# Mutating a nanobody against a bacterial RES domain-containing protein

Target, a bacterial RES domain-containing protein: MRTAWRIATDTPTYTADDPSGTGARITGGRWNRKGTPMVYAASSIALACLETLVHIGAGGLPLNRYLVRIDIPDDVWEAAGRLTAATAPIGWDAVPAGKVSLDAGEDWVAAGRSALLLVPSIVVPEEWNVLVNPAHAEAGRLGWGKVRRWVYDARYGGM

Starting nanobody, numbered sequentially along the chain: QVQLQESGGGLVQAGGSLRLSCAASGRISDDFIFGWFRQAPGTEREFVAAIMWSTGGAYYADSVKGRFTISIDKAKNTVYLQMNSLKPEDTAVYYCAAIDISGVRPVLIYWGQGTQVTVSS

Modelled complex:
């Protein structure tokens, strides 16, 4: 059993642990265009946390978030597609996200090759983000749950 | 339980370099992330760089990428920020942060007192 992680928010229409990929379907992401359901997760809690740090200070500390655990059966993990920073198509890391990473994610979903695609993290390219295709037959074998609220509490001056 | 002491700030000419240090005391584990943030007068505190204590994996704000390098020395419990090719826009108070993700609720962010960096033109 392997584990992937997200830090996500409840919304009026879906919960932080929603497995459907509705959030990314609405907004798009680096690996999916608007209209394609996808779930974005990190390979570790630390990586998930790093991905949130750019928002500290922009309107205060992030509140109303949850740490979400995704439990992955070993055979589903072994069947995952895998890209590394060395093997990913050139331009996958463009800012803003470009055609290269969008096409790679869309092609993976359309082909139905696997429930998971491991991709380099834009934050730490040596580590993986874990993408979930919620439409894949094996996606129903994943376990999803809120572990705890992800609430920051600040300490100043070594207090 | 964690105390942070920044040092290494000062006045430097544009194009110059500074190295900031953040000495951590108290219990540090592989479940910590360390970061540098900065705040100029009249602005919000902004992210500069962060590093995972466990692996050394590091992330940078776009405005400093390629110029700044964050690093750790576990033997000294110290985090560094090497700042090269400094610009007047880099003028700010720089704060070290330690983030404890060990599962203790809430997630604790420990802030240092800050060190002033001034880049003259």
């Amino acid at each position: 059993m392997r584990t992937a992680w997200r830090i996500a928010t409840d919304t009026p229409t879906y919960t932080a642990d929603d497995p459907s990929g509705t959030g990314a379907r609405i907004t798009g992401g680096r690996w999916n265009r608007k209209g394609t359901p996808m779930v974005y997760a990190a390979s570790s809690i630390a990586l998930a946390c790093l991905e949130t740090l750019v928002h500290i200070g922009a309107g205060g500390l992030p509140l109303n978030r949850y740490l979400v655990r995704i439990d992955i059966p070993d055979d589903v993990w072994e069947a995952a597609g895998r890209l590394t920073a060395a093997t990913a198509p050139i331009g996958w890391d463009a800012v803003p996200a470009g055609k290269v990473s969008l096409d790679a994610g869309e092609d993976w979903v359309a082909a139905g090759r696997s429930a998971l695609l491991l991709v380099p993290s834009i934050v730490v390219p040596e580590e993986w983000n874990v993408l979930v295709n919620p439409a894949h037959a094996e996606a129903g074998r994943l376990g999803w749950g809120k572990v705890r609220r992800w609430v920051y509490d600040a300490r100043y001056g070594g207090m | 339980q964690v105390q942070l002491q920044e040092s290494g700030g000062g006045l430097v000419q544009a194009g110059g370099s500074l190295r900031l240090s953040c000495a951590a005391s108290g219990r540090i584990s592989d479940d910590f992330i360390f970061g540098w943030f900065r705040q100029a007068p009249g602005t919000e505190r902004e992210f500069v760089a962060a590093i995972m204590w466990s692996t050394g994996g590091a992330y940078y704000a776009d405005s400093v990428k390629g110029r700044f390098t964050i690093s750790i020395d576990k033997a000294k419990n110290t985090v560094y920020l090497q700042m090269n090719s400094l610009k007047p826009e880099d003028t700010a108070v720089y704060y070290c942060a330690a983030i404890d993700i060990s599962g203790v609720r809430p997630v604790l962010i420990y802030w240092g007192q800050g060190t002033q960096v001034t880049v003259s033109s």

Every structure and every effect on binding described here was computed, not measured in an experiment.

1. Where L108->I + I109->S was made, the binder's predicted affinity fell sharply. In the starting CDR3 loop, L108 lay against target D153, while I109 packed against target Y152 and formed backbone hydrogen bonds with target D153 and R155. The variant could not be placed reliably on the target. A small, polar serine may have undermined that backbone pairing, but neither mutation was tested alone.

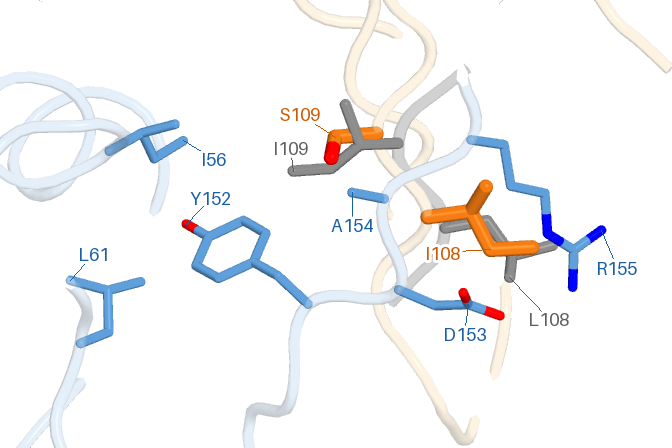
L108->I + I109->S near target Y152, D153 and R155, with old side chains gray, new ones orange and target residues blue. The close-ups each come from a single predicted structure, whose polar contacts are dashed; a bond that most other predictions lack is treated as absent in the text.

2. For A50->N + A58->L, predicted binding was much lower. Both CDR2 alanines had only grazed the target, A50 at target L50 and L53, and A58 at target V123 and V124. No dependable model of the new complex emerged, so either larger side chain could have been responsible.

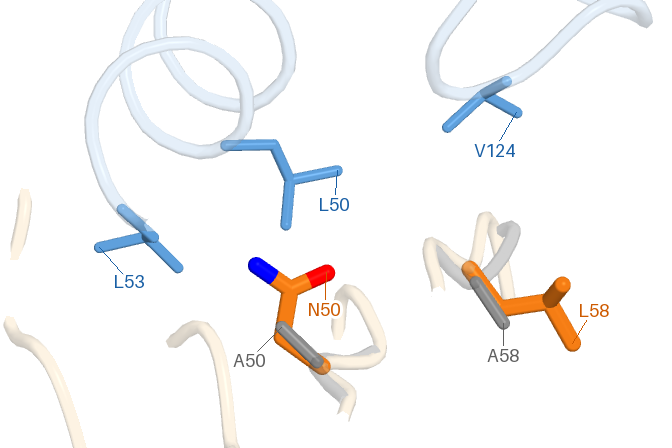
A50->N + A58->L, overlaid on the working design's pose, near target L50, L53 and V124.

3. In the working design, M52->L + R105->T seemed inconsequential for modelled binding. Leucine kept methionine's contacts with target A46 and L50 but not V124, and binder Y59 lost target V54. Threonine exchanged arginine's packing against target R148 for a hydrogen bond to the backbone of target R149. Gains and losses may have cancelled, and the pair was not kept.

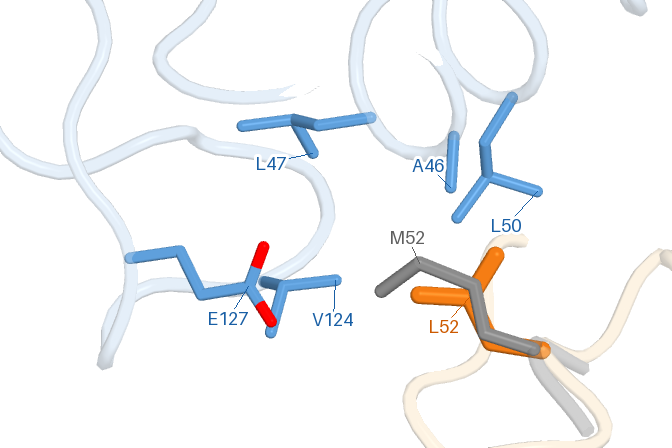
M52->L among target A46, L47, L50, V124 and E127.

4. In the A58->I variant, predicted recognition of the target was poorer. Alanine had brushed target V123 and V124, whereas the branched isoleucine brushed only V124. The added hydrophobic bulk bought no packing, although so small a change in contacts does not explain the decline.

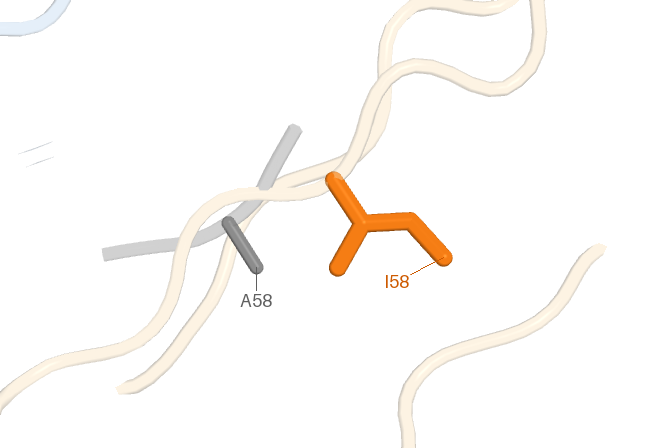
A58->I, with no target residue near enough to be drawn.

5. The prediction was that I99->Y greatly weakened binding. The CDR3 isoleucine had rested against L53 on a target helix, and with tyrosine the binder found no convincing placement. This aliphatic contact probably had too little room for an aromatic ring and its hydroxyl.

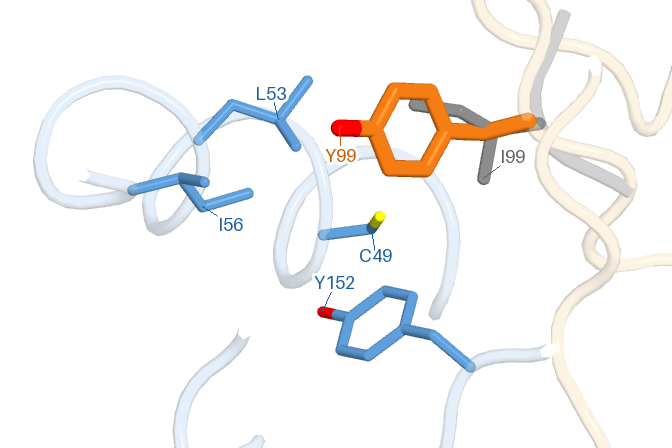
I99->Y near target C49, L53, I56 and Y152.

6. With Y59->F swapped in, the nanobody was predicted to bind much like the working design. Phenylalanine packed against target V54 and V123 just as tyrosine had, suggesting that the hydroxyl contributed little at this CDR2 position. The starting sequence remained the working design.

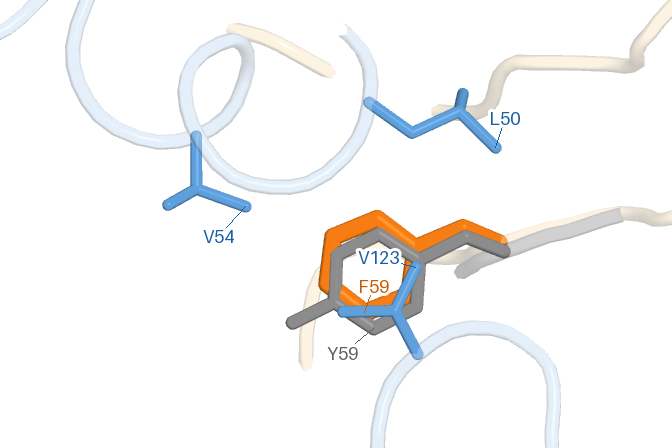
Y59->F beside target L50, V54 and V123.

7. Where A50->N was made alone, computed affinity dropped steeply. Alanine had lightly touched target L50 and L53, and the asparagine variant gave no trustworthy complex. A larger, polar amide would probably be crowded and short of hydrogen-bond partners beside two leucines. This mutation could by itself account for the loss in variant 2.

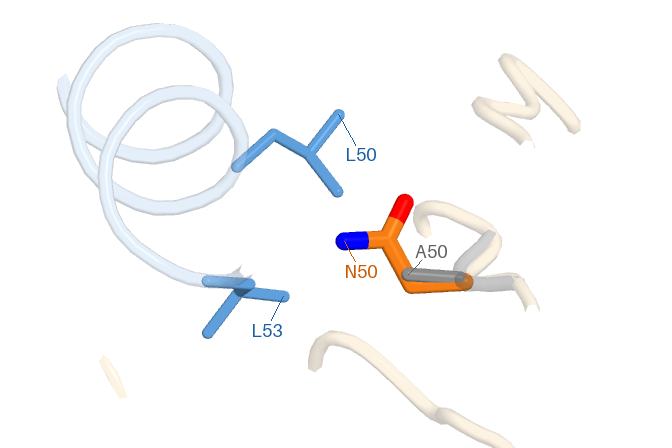
A50->N, overlaid on the working design's pose, beside target L50 and L53.

8. For Y59->A, predicted binding was higher. Alanine kept target V123 and met target L50 in place of V54. Elsewhere, binder E44, M52 and I109 gained contacts with target A58, E127 and L61, respectively, while binder I33 lost target L50 and binder R105 lost target R148. Since removing only the hydroxyl had changed little, removing the ring may have let the binder settle differently. This variant became the working design.

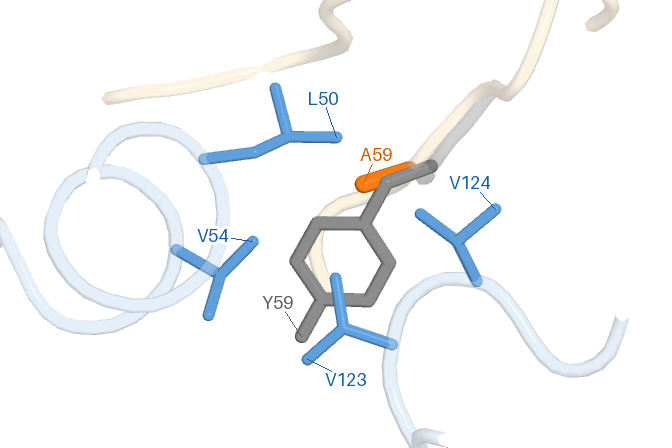
Y59->A near target L50, V54, V123 and V124.

9. Placed in the working design, P106->G + Y110->I appeared favorable to modelled binding. Proline had by now only skimmed target V151 and D153, and glycine skimmed target R148, R149 and V151. Binder position 110 moved its packing from target R155 to G157. The binder's N-terminus also engaged: Q1 and L4 hydrogen-bonded to the backbone of target Y156 and G157, and Q3 met target M159, although binder W111 lost its packing with target Y156. A more flexible, less bulky CDR3 may have allowed this. Both mutations were carried forward, their separate effects unknown.

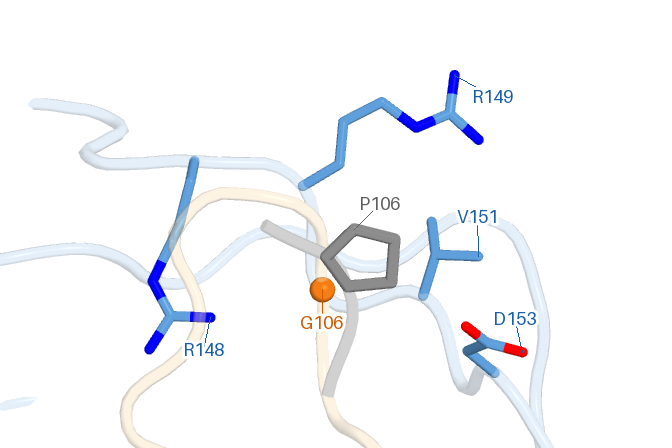
P106->G near target R148, R149, V151 and D153.

10. In the V104->R variant, predicted recognition of the target was intact. Like valine, arginine made only glancing contact with target R148. The two positive charges could presumably stay apart at this edge of the interface. The mutation was not kept.

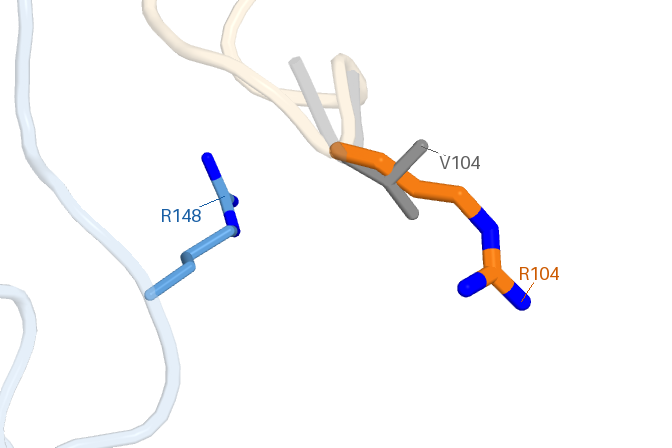
V104->R beside target R148.

11. The calculation suggested that V104->Y left binding essentially unchanged. Tyrosine also merely grazed target R148, and the working design retained valine. With aliphatic, charged and aromatic residues faring alike, this side chain seemed to contribute little.

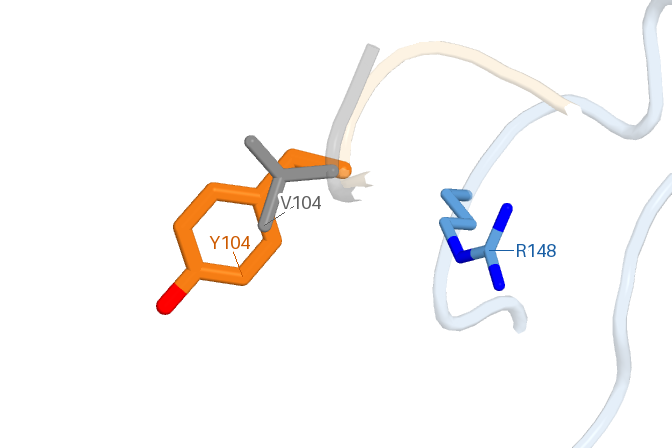
V104->Y beside target R148.

12. Swapping in I99->P + I101->L gave a weaker predicted binder. P99 kept target L53 and added C49, while L101 held target C49 and W150 but lost I45 and A46. Binder A50 gained packing with target L50, but the contacts of binder Q1, Q3 and L4 disappeared. The losses at the target helix and the binder's N-terminus may explain the decline, which cannot be assigned to either mutation alone.

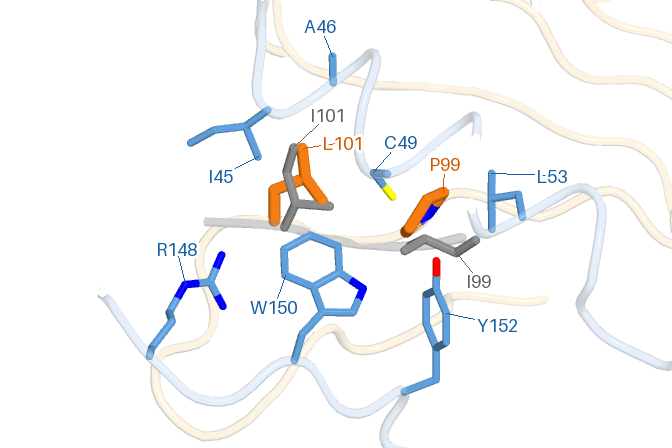
I99->P + I101->L near target I45, A46, C49, L53 and W150.

13. Where V107->Y was made, modelled affinity fell a long way. Tyrosine still packed against target W150 and Y152, but valine's backbone hydrogen bonds to target V151 and D153 were gone, as were the binder's N-terminal contacts. Beta-branched valine favors an extended backbone, and the large ring probably pushed the paired strands apart.

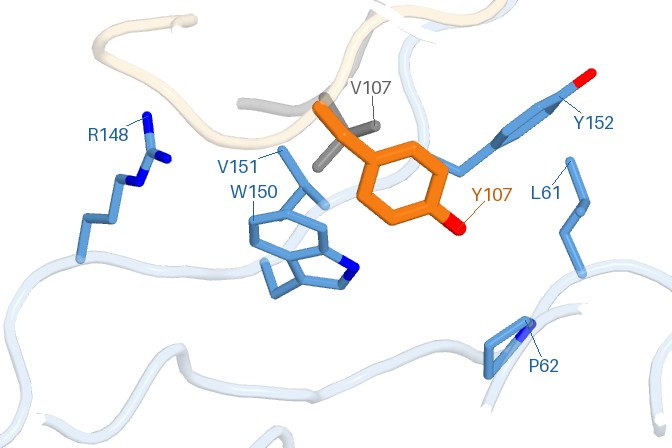
V107->Y near target L61, P62, W150, V151 and Y152.

14. For I33->P, computed binding was far lower. This CDR1 position kept target A46 and traded target C49 for L50, and binder Q1, Q3 and L4 again lost their contacts. Proline restricts the backbone and lacks an amide hydrogen, so it may have distorted the loop more than the modest local change suggested.

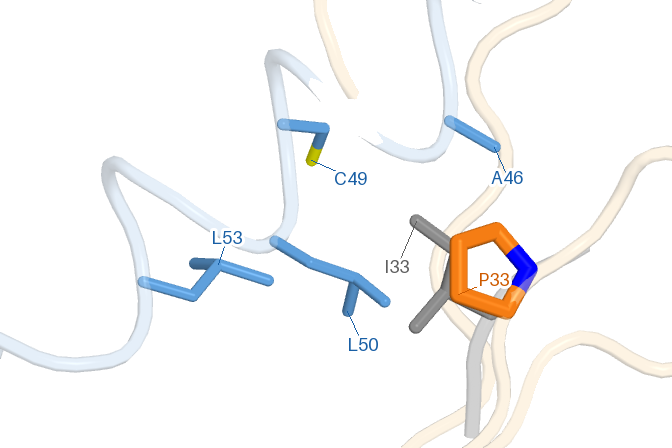
I33->P beside target A46, C49, L50 and L53.

15. Introduced into the working design, I101->P seemed favorable to predicted binding. Proline retained target I45 and C49 and the backbone hydrogen bond to target R148, giving up A46 and W150. Binder I33 and A50 gained packing with target L53 and L50, respectively, while binder A59, G103 and L108 lost contacts. The ring may have fixed CDR3 in a suitable shape, though the contacts alone do not explain the gain. This variant became the working design.

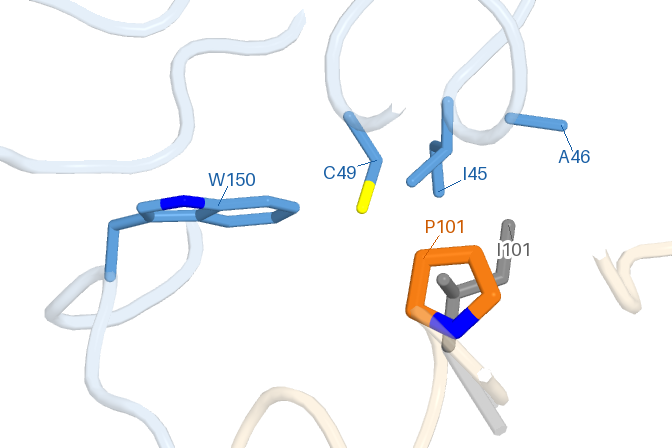
I101->P near target I45, A46, C49 and W150.

16. In the P101->Q + L108->I variant, modelled recognition was much poorer. Glutamine kept target C49 and regained A46 and W150 but lost I45, while isoleucine lay against target R155 as leucine had. Among other shifts, binder A50 and T55 lost packing with target L50 and E127. A polar amide may have suited this hydrophobic patch badly, but L108->I, also present in variant 1, could have contributed.

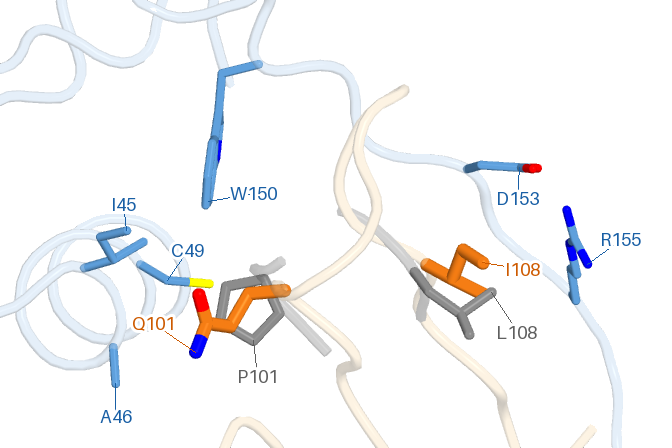
P101->Q + L108->I near target I45, C49, W150, D153 and R155.

17. The prediction was that A58->R left binding about the same. Arginine extended alanine's faint contact with target V123 and V124 to P125 and E126, amid scattered gains and losses elsewhere. Its flexible chain may have been easier to accommodate than isoleucine, so size alone was unlikely to explain variant 4. The mutation was not kept.

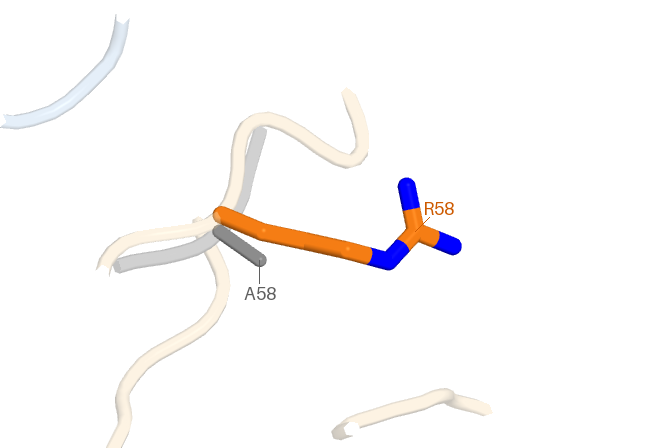
A58->R, with no target residue near enough to be drawn.

The best design was variant 15, carrying Y59->A + I101->P + P106->G + Y110->I, and it was predicted to bind far better than the start.

Final sequence: QVQLQESGGGLVQAGGSLRLSCAASGRISDDFIFGWFRQAPGTEREFVAAIMWSTGGAAYADSVKGRFTISIDKAKNTVYLQMNSLKPEDTAVYYCAAIDPSGVRGVLIIWGQGTQVTVSS

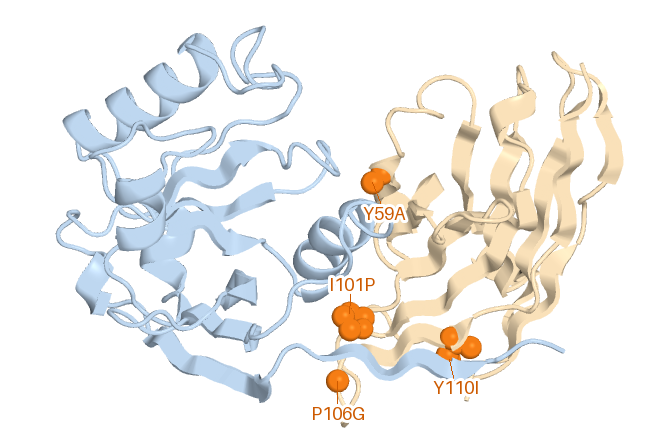
The final complex, with the target pale blue, the binder pale orange and the side chains that differ from the start as orange spheres.

The predictions favored a binder that covered the target's hydrophobic helix, from I45 to V54, with nonpolar side chains. Binder I33, F47, A50, M52, I99 and P101 did this work. Size and shape appeared to matter: alanine was preferred at binder positions 50 and 59, isoleucine at 33 and 99, and proline at 101.

They also favored backbone pairing with the target's C-terminal stretch, V151 to M159, through binder V107, I109, W111 and L4. Beta-branched hydrophobic residues suited binder positions 107 and 109, and G106 and I110 helped as a pair. Binder position 104 tolerated both replacements tried, and 58 accepted arginine.

The changes to avoid in the binder, by these predictions, were tyrosine at 99 or 107, asparagine at 50, proline at 33 and isoleucine at 58. Polar residues at 101 or 109 were also suspect, although each was tried only alongside L108->I.